The binder covers a mostly helical surface of uS11, a protein of the bacterial small ribosomal subunit, where a hydrophobic patch is bordered by polar and basic side chains.

Target sequence: MSYKKKTKKQKRQIDSAIAHVKSTFNNTLVSITTEDGDVLLRSSSGALGFKGARKGTPFVASQIGTNLAKEMVAMGIKSLEVNLQGPGSGRDSIVRAFQSSGLNISTLRDVTPLPHNGCRAPKKRRV

Starting minibinder, 67 residues: ESLQQRLIYELIDRYDEYRKQVSPSKAKIAMDMGVDLVIEFVKSGDPKTFEEQKNRFFESMERLKNQ

Here is the predicted structure of the unmutated complex.
């Protein structure tokens, strides 16, 4: 399948990308990939030198987002899908940073994993 | 740590003190405005403008607190 898709997109190297945002209480991690999954860019709160619980704040997330957006725009990326994962408070901030920097967000998904076990009662009787 | 990191830490710390003194709705307003300041700071790379905007921002947030 992959060959036909790439032919249709030959006008430019990369028009669109996928941002994978993984947010925890202590950190924000972002990968920018192609539709095929190849990593183009990556950043995190730790990579920017932030420390401690501040790494998970909306303010740091917005810094990450703006830095990546500048690089994405420089690469010619215009359209971005965003997959958000995790409970961290920076999810909205990073999306705002992307939009503020001129990227068009085509899709926004929450892909946070649900419990797999369906509450498989590990509640053993406490005898 | 870079100058940019230090200046953003200072905003975070001042915001953290502000949010403890106000309602959740006022804290949300302040957070959204503070996020916009960080975005503009990172885009411009201009620490002097950031400090000026930060000072005006916290002056406005003090007025909001007293409403």

The structures described here were modelled, and every effect on binding is a prediction drawn from them rather than a measurement.

At the start, the binder's first helix lay across target Phe50, Arg54 and Phe59. Its second helix ran from target Pro58 and Arg96 toward Thr66 and Lys70, and both helices met target Phe59 and Gln63. Each variant made one change to the baseline, the best design up to that point.

## Met31 to Tyr

Compared with the starting design, the binder carrying Met31 to Tyr showed a large loss of predicted affinity. On the second helix, Met31 had rested against target Pro58. Tyrosine kept that contact and added a hydrogen bond to the backbone of target Ser89, so the contacts alone did not explain the loss. A rigid ring may have fitted less easily than flexible methionine.

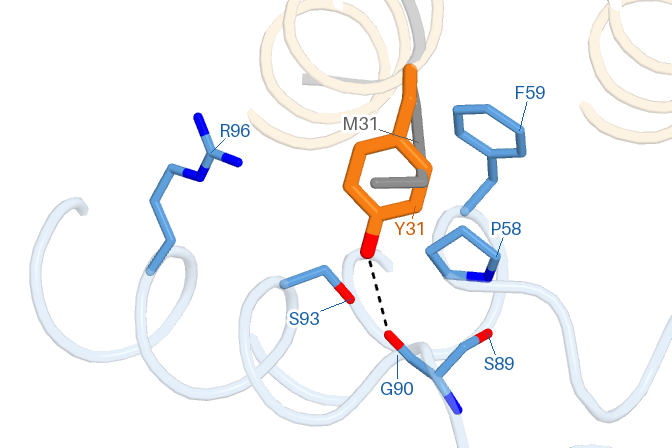
Binder Met31 (gray) to Tyr (orange), with target residues including Pro58 and Ser89 in blue. The close-ups each come from a single predicted structure, whose polar contacts are dashed; only those that persist from model to model count as bonds in the text.

## Asp13 to Gln

Changing Asp13 to Gln kept predicted affinity near the baseline. This first-helix position lost its salt bridge to target Arg54, and binder Tyr9 lost its hydrogen bond to the backbone of target Lys51. Apparently these added little net benefit, as is common when water competes for polar groups. Asp13 stayed.

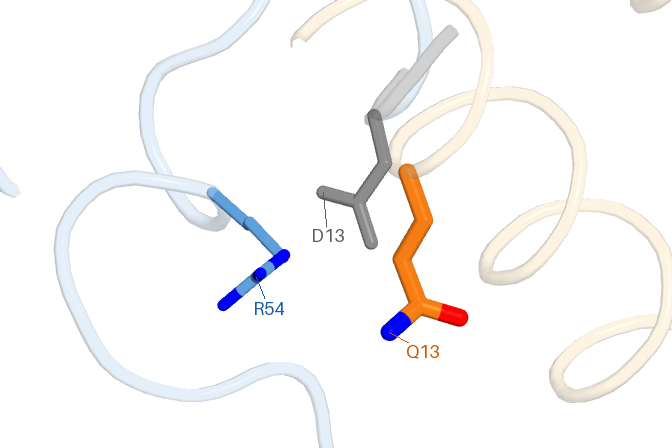
Asp13 to Gln, beside target Arg54.

## Gln5 to Asn

For predicted binding, Gln5 to Asn was beneficial. Near the start of the first helix, asparagine kept the hydrogen bond to the backbone of target Leu48 and the contact with Phe50, while trading contact with Gly49 for a hydrogen bond to Gln63. The shorter amide seemed better placed to bridge these target residues. Although binder Tyr9 lost its bond to target Lys51, this variant became the baseline.

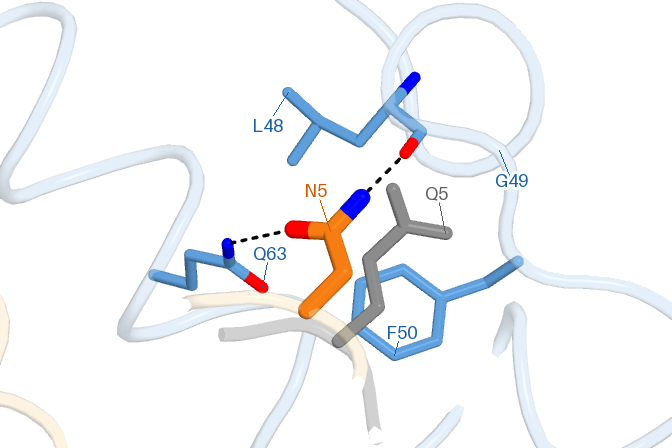
Gln5 to Asn, with target Leu48, Gly49, Phe50 and Gln63.

## Ile12 to Ala

Ile12 to Ala was worth a look because it impaired predicted binding. From the first helix, isoleucine had reached target Arg54 and Phe59, whereas alanine reached only Phe59. Binder Ile8 picked up contact with that ring, but presumably could not replace the missing hydrophobic bulk.

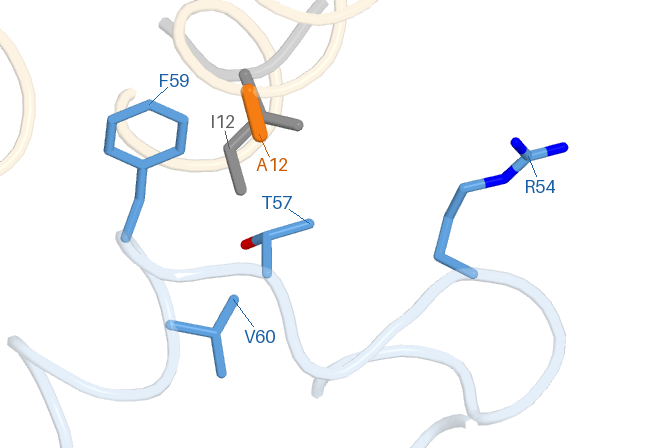
Ile12 to Ala, facing target Arg54, Thr57, Phe59 and Val60.

## Met31 to Trp

Relative to the baseline, the binder with Met31 to Trp lost a great deal of predicted affinity. Methionine had leaned on target Pro58, but the variant could not be placed reliably, leaving no new contacts to interpret. Together with the tyrosine result, this suggested little tolerance for a large ring here.

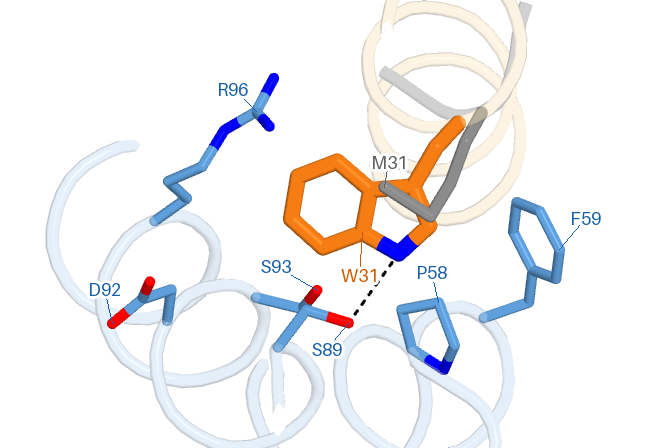
Met31 to Trp, near target Pro58, Phe59, Ser89 and Ser93.

## Val42 to Asn

Changing Val42 to Asn sharply lowered predicted affinity. This second-helix valine had nestled against target Gln63, Thr66 and Asn67. Asparagine hydrogen-bonded to Gln63 but lost Asn67, while binder Asn5 lost its own bond to Gln63 and binder Lys43 left Thr66. The new bond probably failed to repay the disturbed packing and the cost of taking an amide out of water.

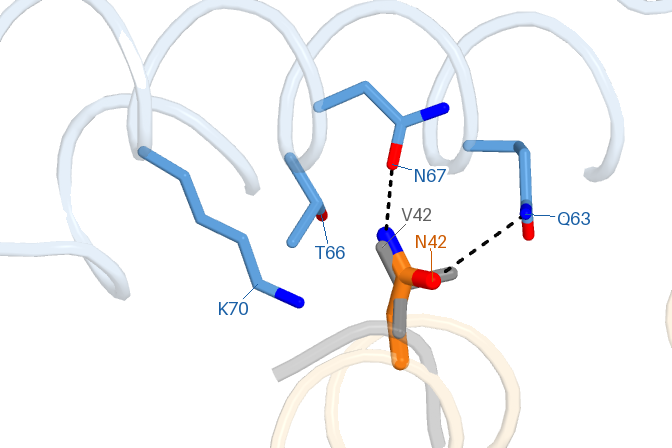
Val42 to Asn, with target Gln63, Thr66, Asn67 and Lys70.

## Val35 to His

As far as modelled binding went, Val35 to His was strongly detrimental. Valine, on the second helix, had sat among target Pro58, Phe59 and Ser93. The variant had no trustworthy bound arrangement, so one could only infer that histidine was too large or too polar for that space.

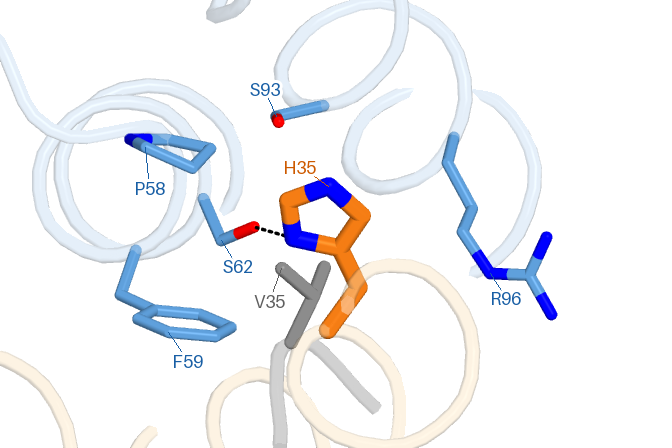
Val35 to His, among target Pro58, Phe59, Ser93 and Arg96.

## Leu11 to Trp

Leu11 to Trp deserved attention because it badly impaired predicted binding. Leucine had only grazed target Phe59 from the first helix, and the variant's placement was too uncertain to reveal a cause. Tryptophan may have crowded the interface or upset the binder's own helix packing.

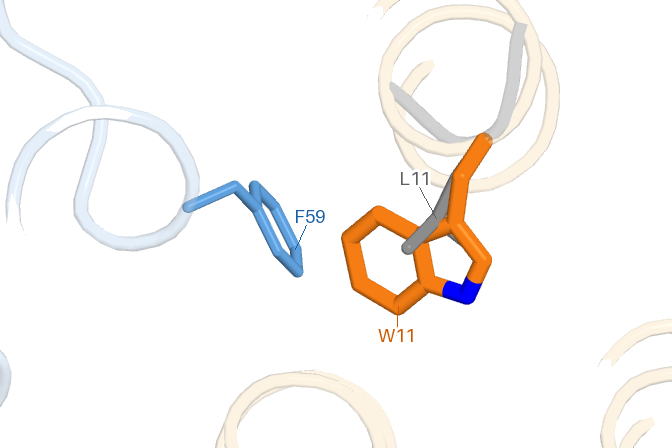
Leu11 to Trp, superimposed on the earlier design's pose beside target Phe59.

## Asp32 to Trp

Against the baseline, the binder carrying Asp32 to Trp showed essentially no change in predicted affinity. In the baseline model, this second-helix aspartate made a backbone hydrogen bond with target Arg96. Tryptophan instead spread over target Asp92, Ser93 and Arg96, and binder Leu11 gained contact with target Phe59. The exchange seemed roughly even, and Asp32 was retained.

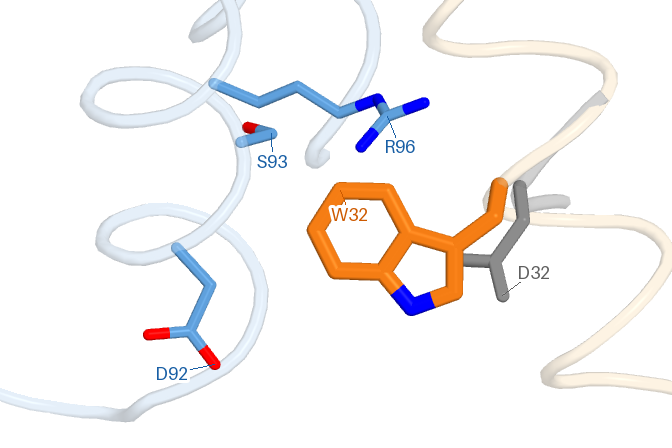
Asp32 to Trp, with target Asp92, Ser93 and Arg96.

## Ile8 to Thr

Changing Ile8 to Thr lowered predicted affinity. Isoleucine had lain against target Phe50 and Gln63 from the first helix. Threonine touched target Phe50, Phe59 and Val60 and hydrogen-bonded to Gln63. Despite those new partners, a smaller side chain with a hydroxyl probably suited this largely hydrophobic site less well.

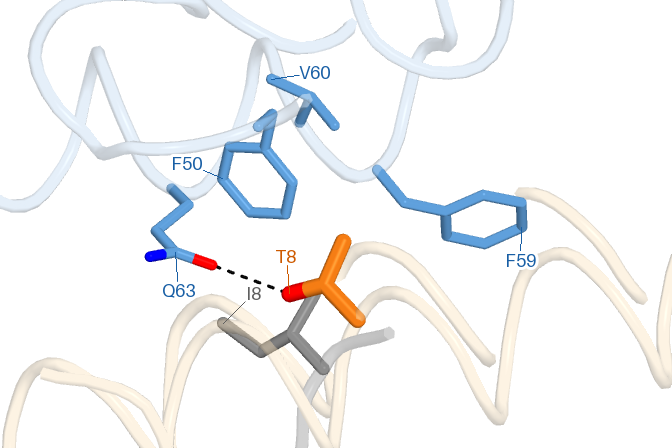
Ile8 to Thr, among target Phe50, Phe59, Val60 and Gln63.

## Asp32 to Phe

In terms of computed binding, Asp32 to Phe was detrimental. The backbone hydrogen bond with target Arg96 gave way to packing against Asp92 and Arg96. Unlike tryptophan, phenylalanine missed target Ser93 and had no polar ring atom, so it may have compensated less fully for the aspartate.

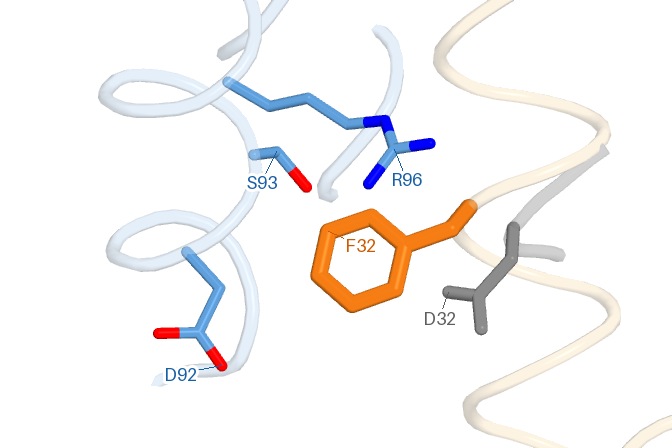
Asp32 to Phe, beside target Asp92, Ser93 and Arg96.

## Asn5 to Ser

Asn5 to Ser was worth a look because it improved predicted binding. Serine preserved the hydrogen bonds to target Gln63 and the Leu48 backbone, along with the Phe50 contact. The gains came elsewhere: binder Gln4 settled against target Gln63 and hydrogen-bonded to Asn67, and binder Val35 reached target Arg96. A shorter bridge may have let the helices seat better. This variant became the baseline.

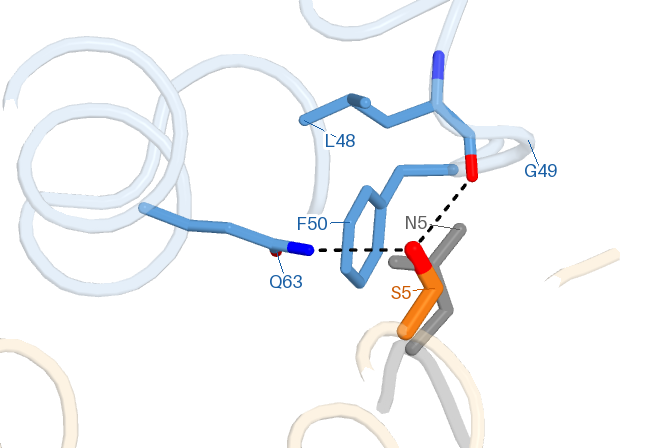
Asn5 to Ser, with target Leu48, Gly49, Phe50 and Gln63.

## Ile12 to Ala alongside Ser5

Compared with the new baseline, the binder carrying Ile12 to Ala showed a large loss of predicted affinity. Isoleucine now touched target Phe50 as well as Arg54 and Phe59, and alanine again kept only Phe59. Having more packing to lose could explain why the same change cost more this time.

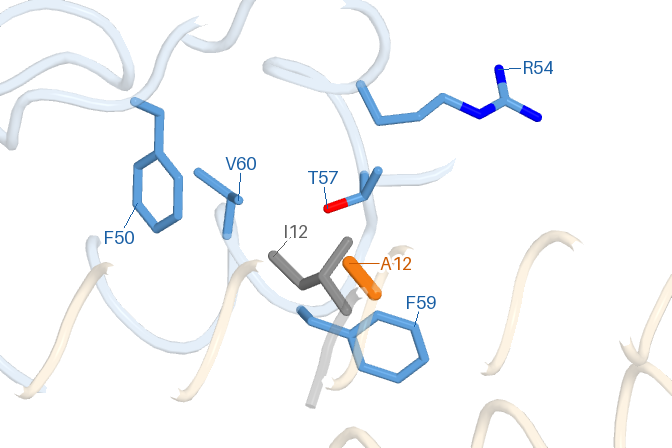
Ile12 to Ala, facing target Phe50, Arg54 and Phe59.

## Tyr9 to Gly

Changing Tyr9 to Gly raised predicted affinity. Tyrosine had rested on target Phe50 and Arg54, which glycine scarcely reached, while binder Leu11 gained contact with target Phe59. Removing the ring perhaps let the first helix settle differently, though the contacts gave no clear explanation and glycine usually destabilizes a helix. Gly9 joined Ser5 in the baseline.

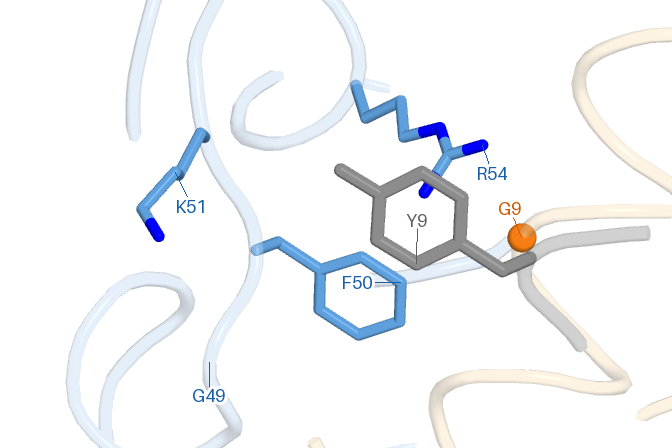
Tyr9 to Gly, near target Gly49, Phe50, Lys51 and Arg54.

## Val42 to Ala

For predicted binding, Val42 to Ala was detrimental. Alanine kept the contact with target Thr66 and the backbone hydrogen bond with Lys70, but fell short of Gln63 and Asn67. Valine's branched, nonpolar shape appeared useful even against these polar target residues.

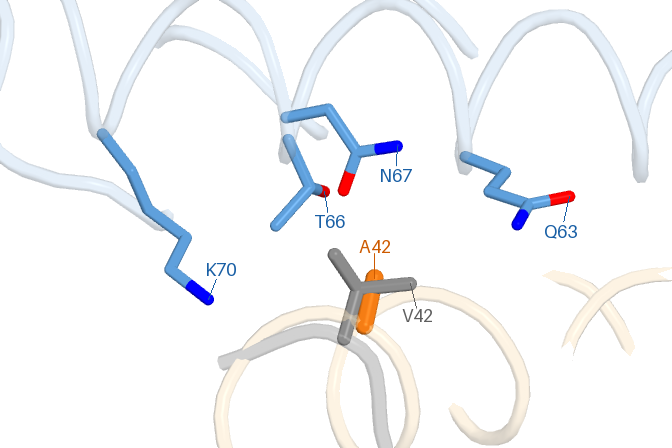
Val42 to Ala, with target Gln63, Thr66, Asn67 and Lys70.

## Ser5 to Gln

Ser5 to Gln, a return to the starting residue, merited a look because it impaired modelled binding. Glutamine still touched target Phe50, but hydrogen-bonded to the Gly49 backbone in place of Leu48 and Gln63. Binder Gln4 also lost its bond to target Asn67. The longer side chain seemed to overshoot the site that serine fitted.

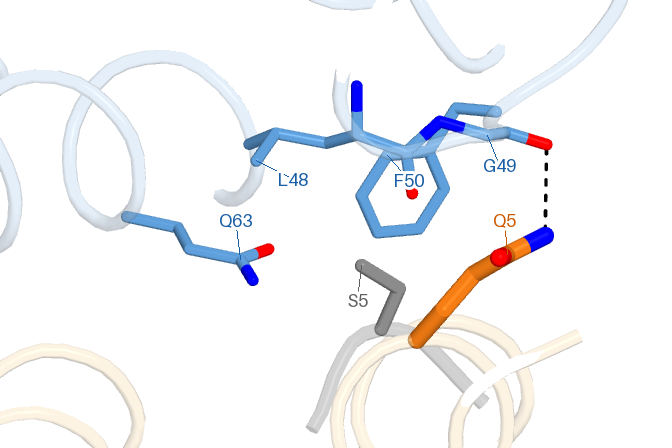
Ser5 to Gln, beside target Leu48, Gly49, Phe50 and Gln63.

## Val35 to Ser

Relative to the baseline, the binder with Val35 to Ser showed a steep fall in predicted affinity. Valine's packing against target Pro58, Phe59, Ser93 and Arg96 was replaced by a hydrogen bond to Ser93. Binder Leu11 and Val42 also lost touch with target Phe59 and Asn67, respectively. A hydroxyl was apparently no substitute for filling this hydrophobic space.

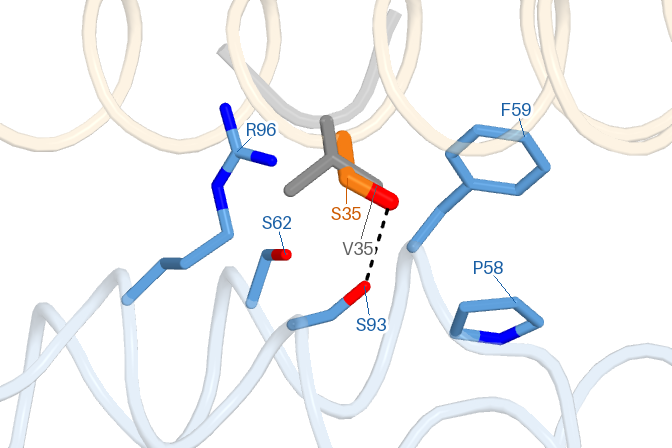
Val35 to Ser, among target Pro58, Phe59, Ser93 and Arg96.

## Ser5 to Ala

Changing Ser5 to Ala greatly lowered predicted affinity. Alanine still touched target Phe50, but without the hydroxyl the hydrogen bonds to Gln63 and the Leu48 backbone disappeared. This argued that serine's advantage depended on its polar bridge as well as its small size.

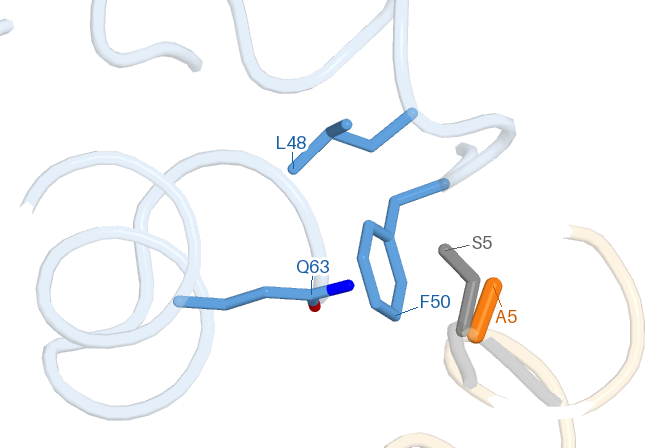
Ser5 to Ala, with target Leu48, Phe50 and Gln63.

## Ile8 to Asn

As far as predicted binding went, Ile8 to Asn was detrimental. Where isoleucine had pressed against target Phe50 and Gln63, asparagine touched Phe50 and Phe59 and hydrogen-bonded to Gln63 and the Phe59 backbone. Binder Leu11 lost its contact with that target ring. As with threonine, the polar bonds probably did not make up for the loss of hydrophobic bulk.

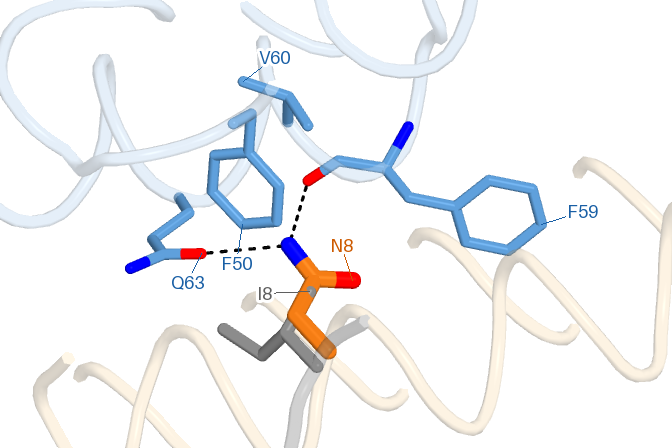
Ile8 to Asn, among target Phe50, Phe59, Val60 and Gln63.

## The final design

The best design carried Gln5 to Ser, reached by way of Asn, and Tyr9 to Gly. It was predicted to bind far better than the start, and its interface was modelled with confidence.

Final sequence: ESLQSRLIGELIDRYDEYRKQVSPSKAKIAMDMGVDLVIEFVKSGDPKTFEEQKNRFFESMERLKNQ

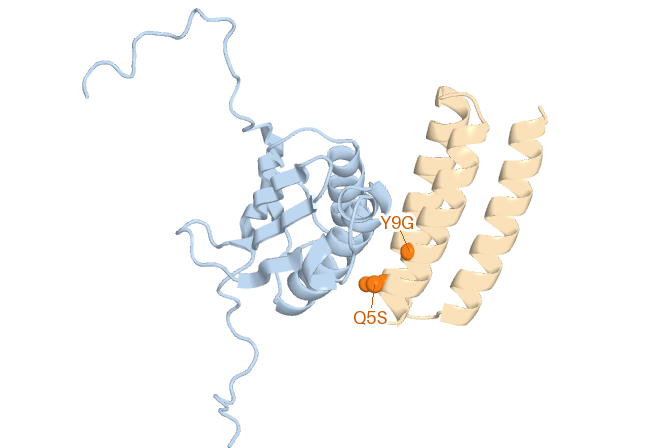
The final complex, with the target pale blue, the binder pale orange and the changes Gln5 to Ser and Tyr9 to Gly marked by orange spheres.

## What this target wants from a binder

The predictions favored aliphatic side chains over the target's Phe50, Pro58 and Phe59 patch, namely isoleucine at binder positions 8 and 12 and valine at 35. They also favored valine at 42, against target Gln63, Thr66 and Asn67. Smaller or polar replacements at these positions fared worse, even when they added hydrogen bonds. At binder position 5, the preference was for a short polar side chain linking target Gln63 to the Leu48 backbone, with serine the best of those tried. At position 9, glycine was favored over tyrosine.

The predictions argued against large aromatics at binder positions 11 and 31 and histidine at 35. The charged border was more forgiving, accepting glutamine at 13 and tryptophan, though not phenylalanine, at 32. Binder Gln4, Tyr15, Asp36, Val38, Ile39 and Lys43 also lined the final interface, but they were never varied, so their preferences remained untested.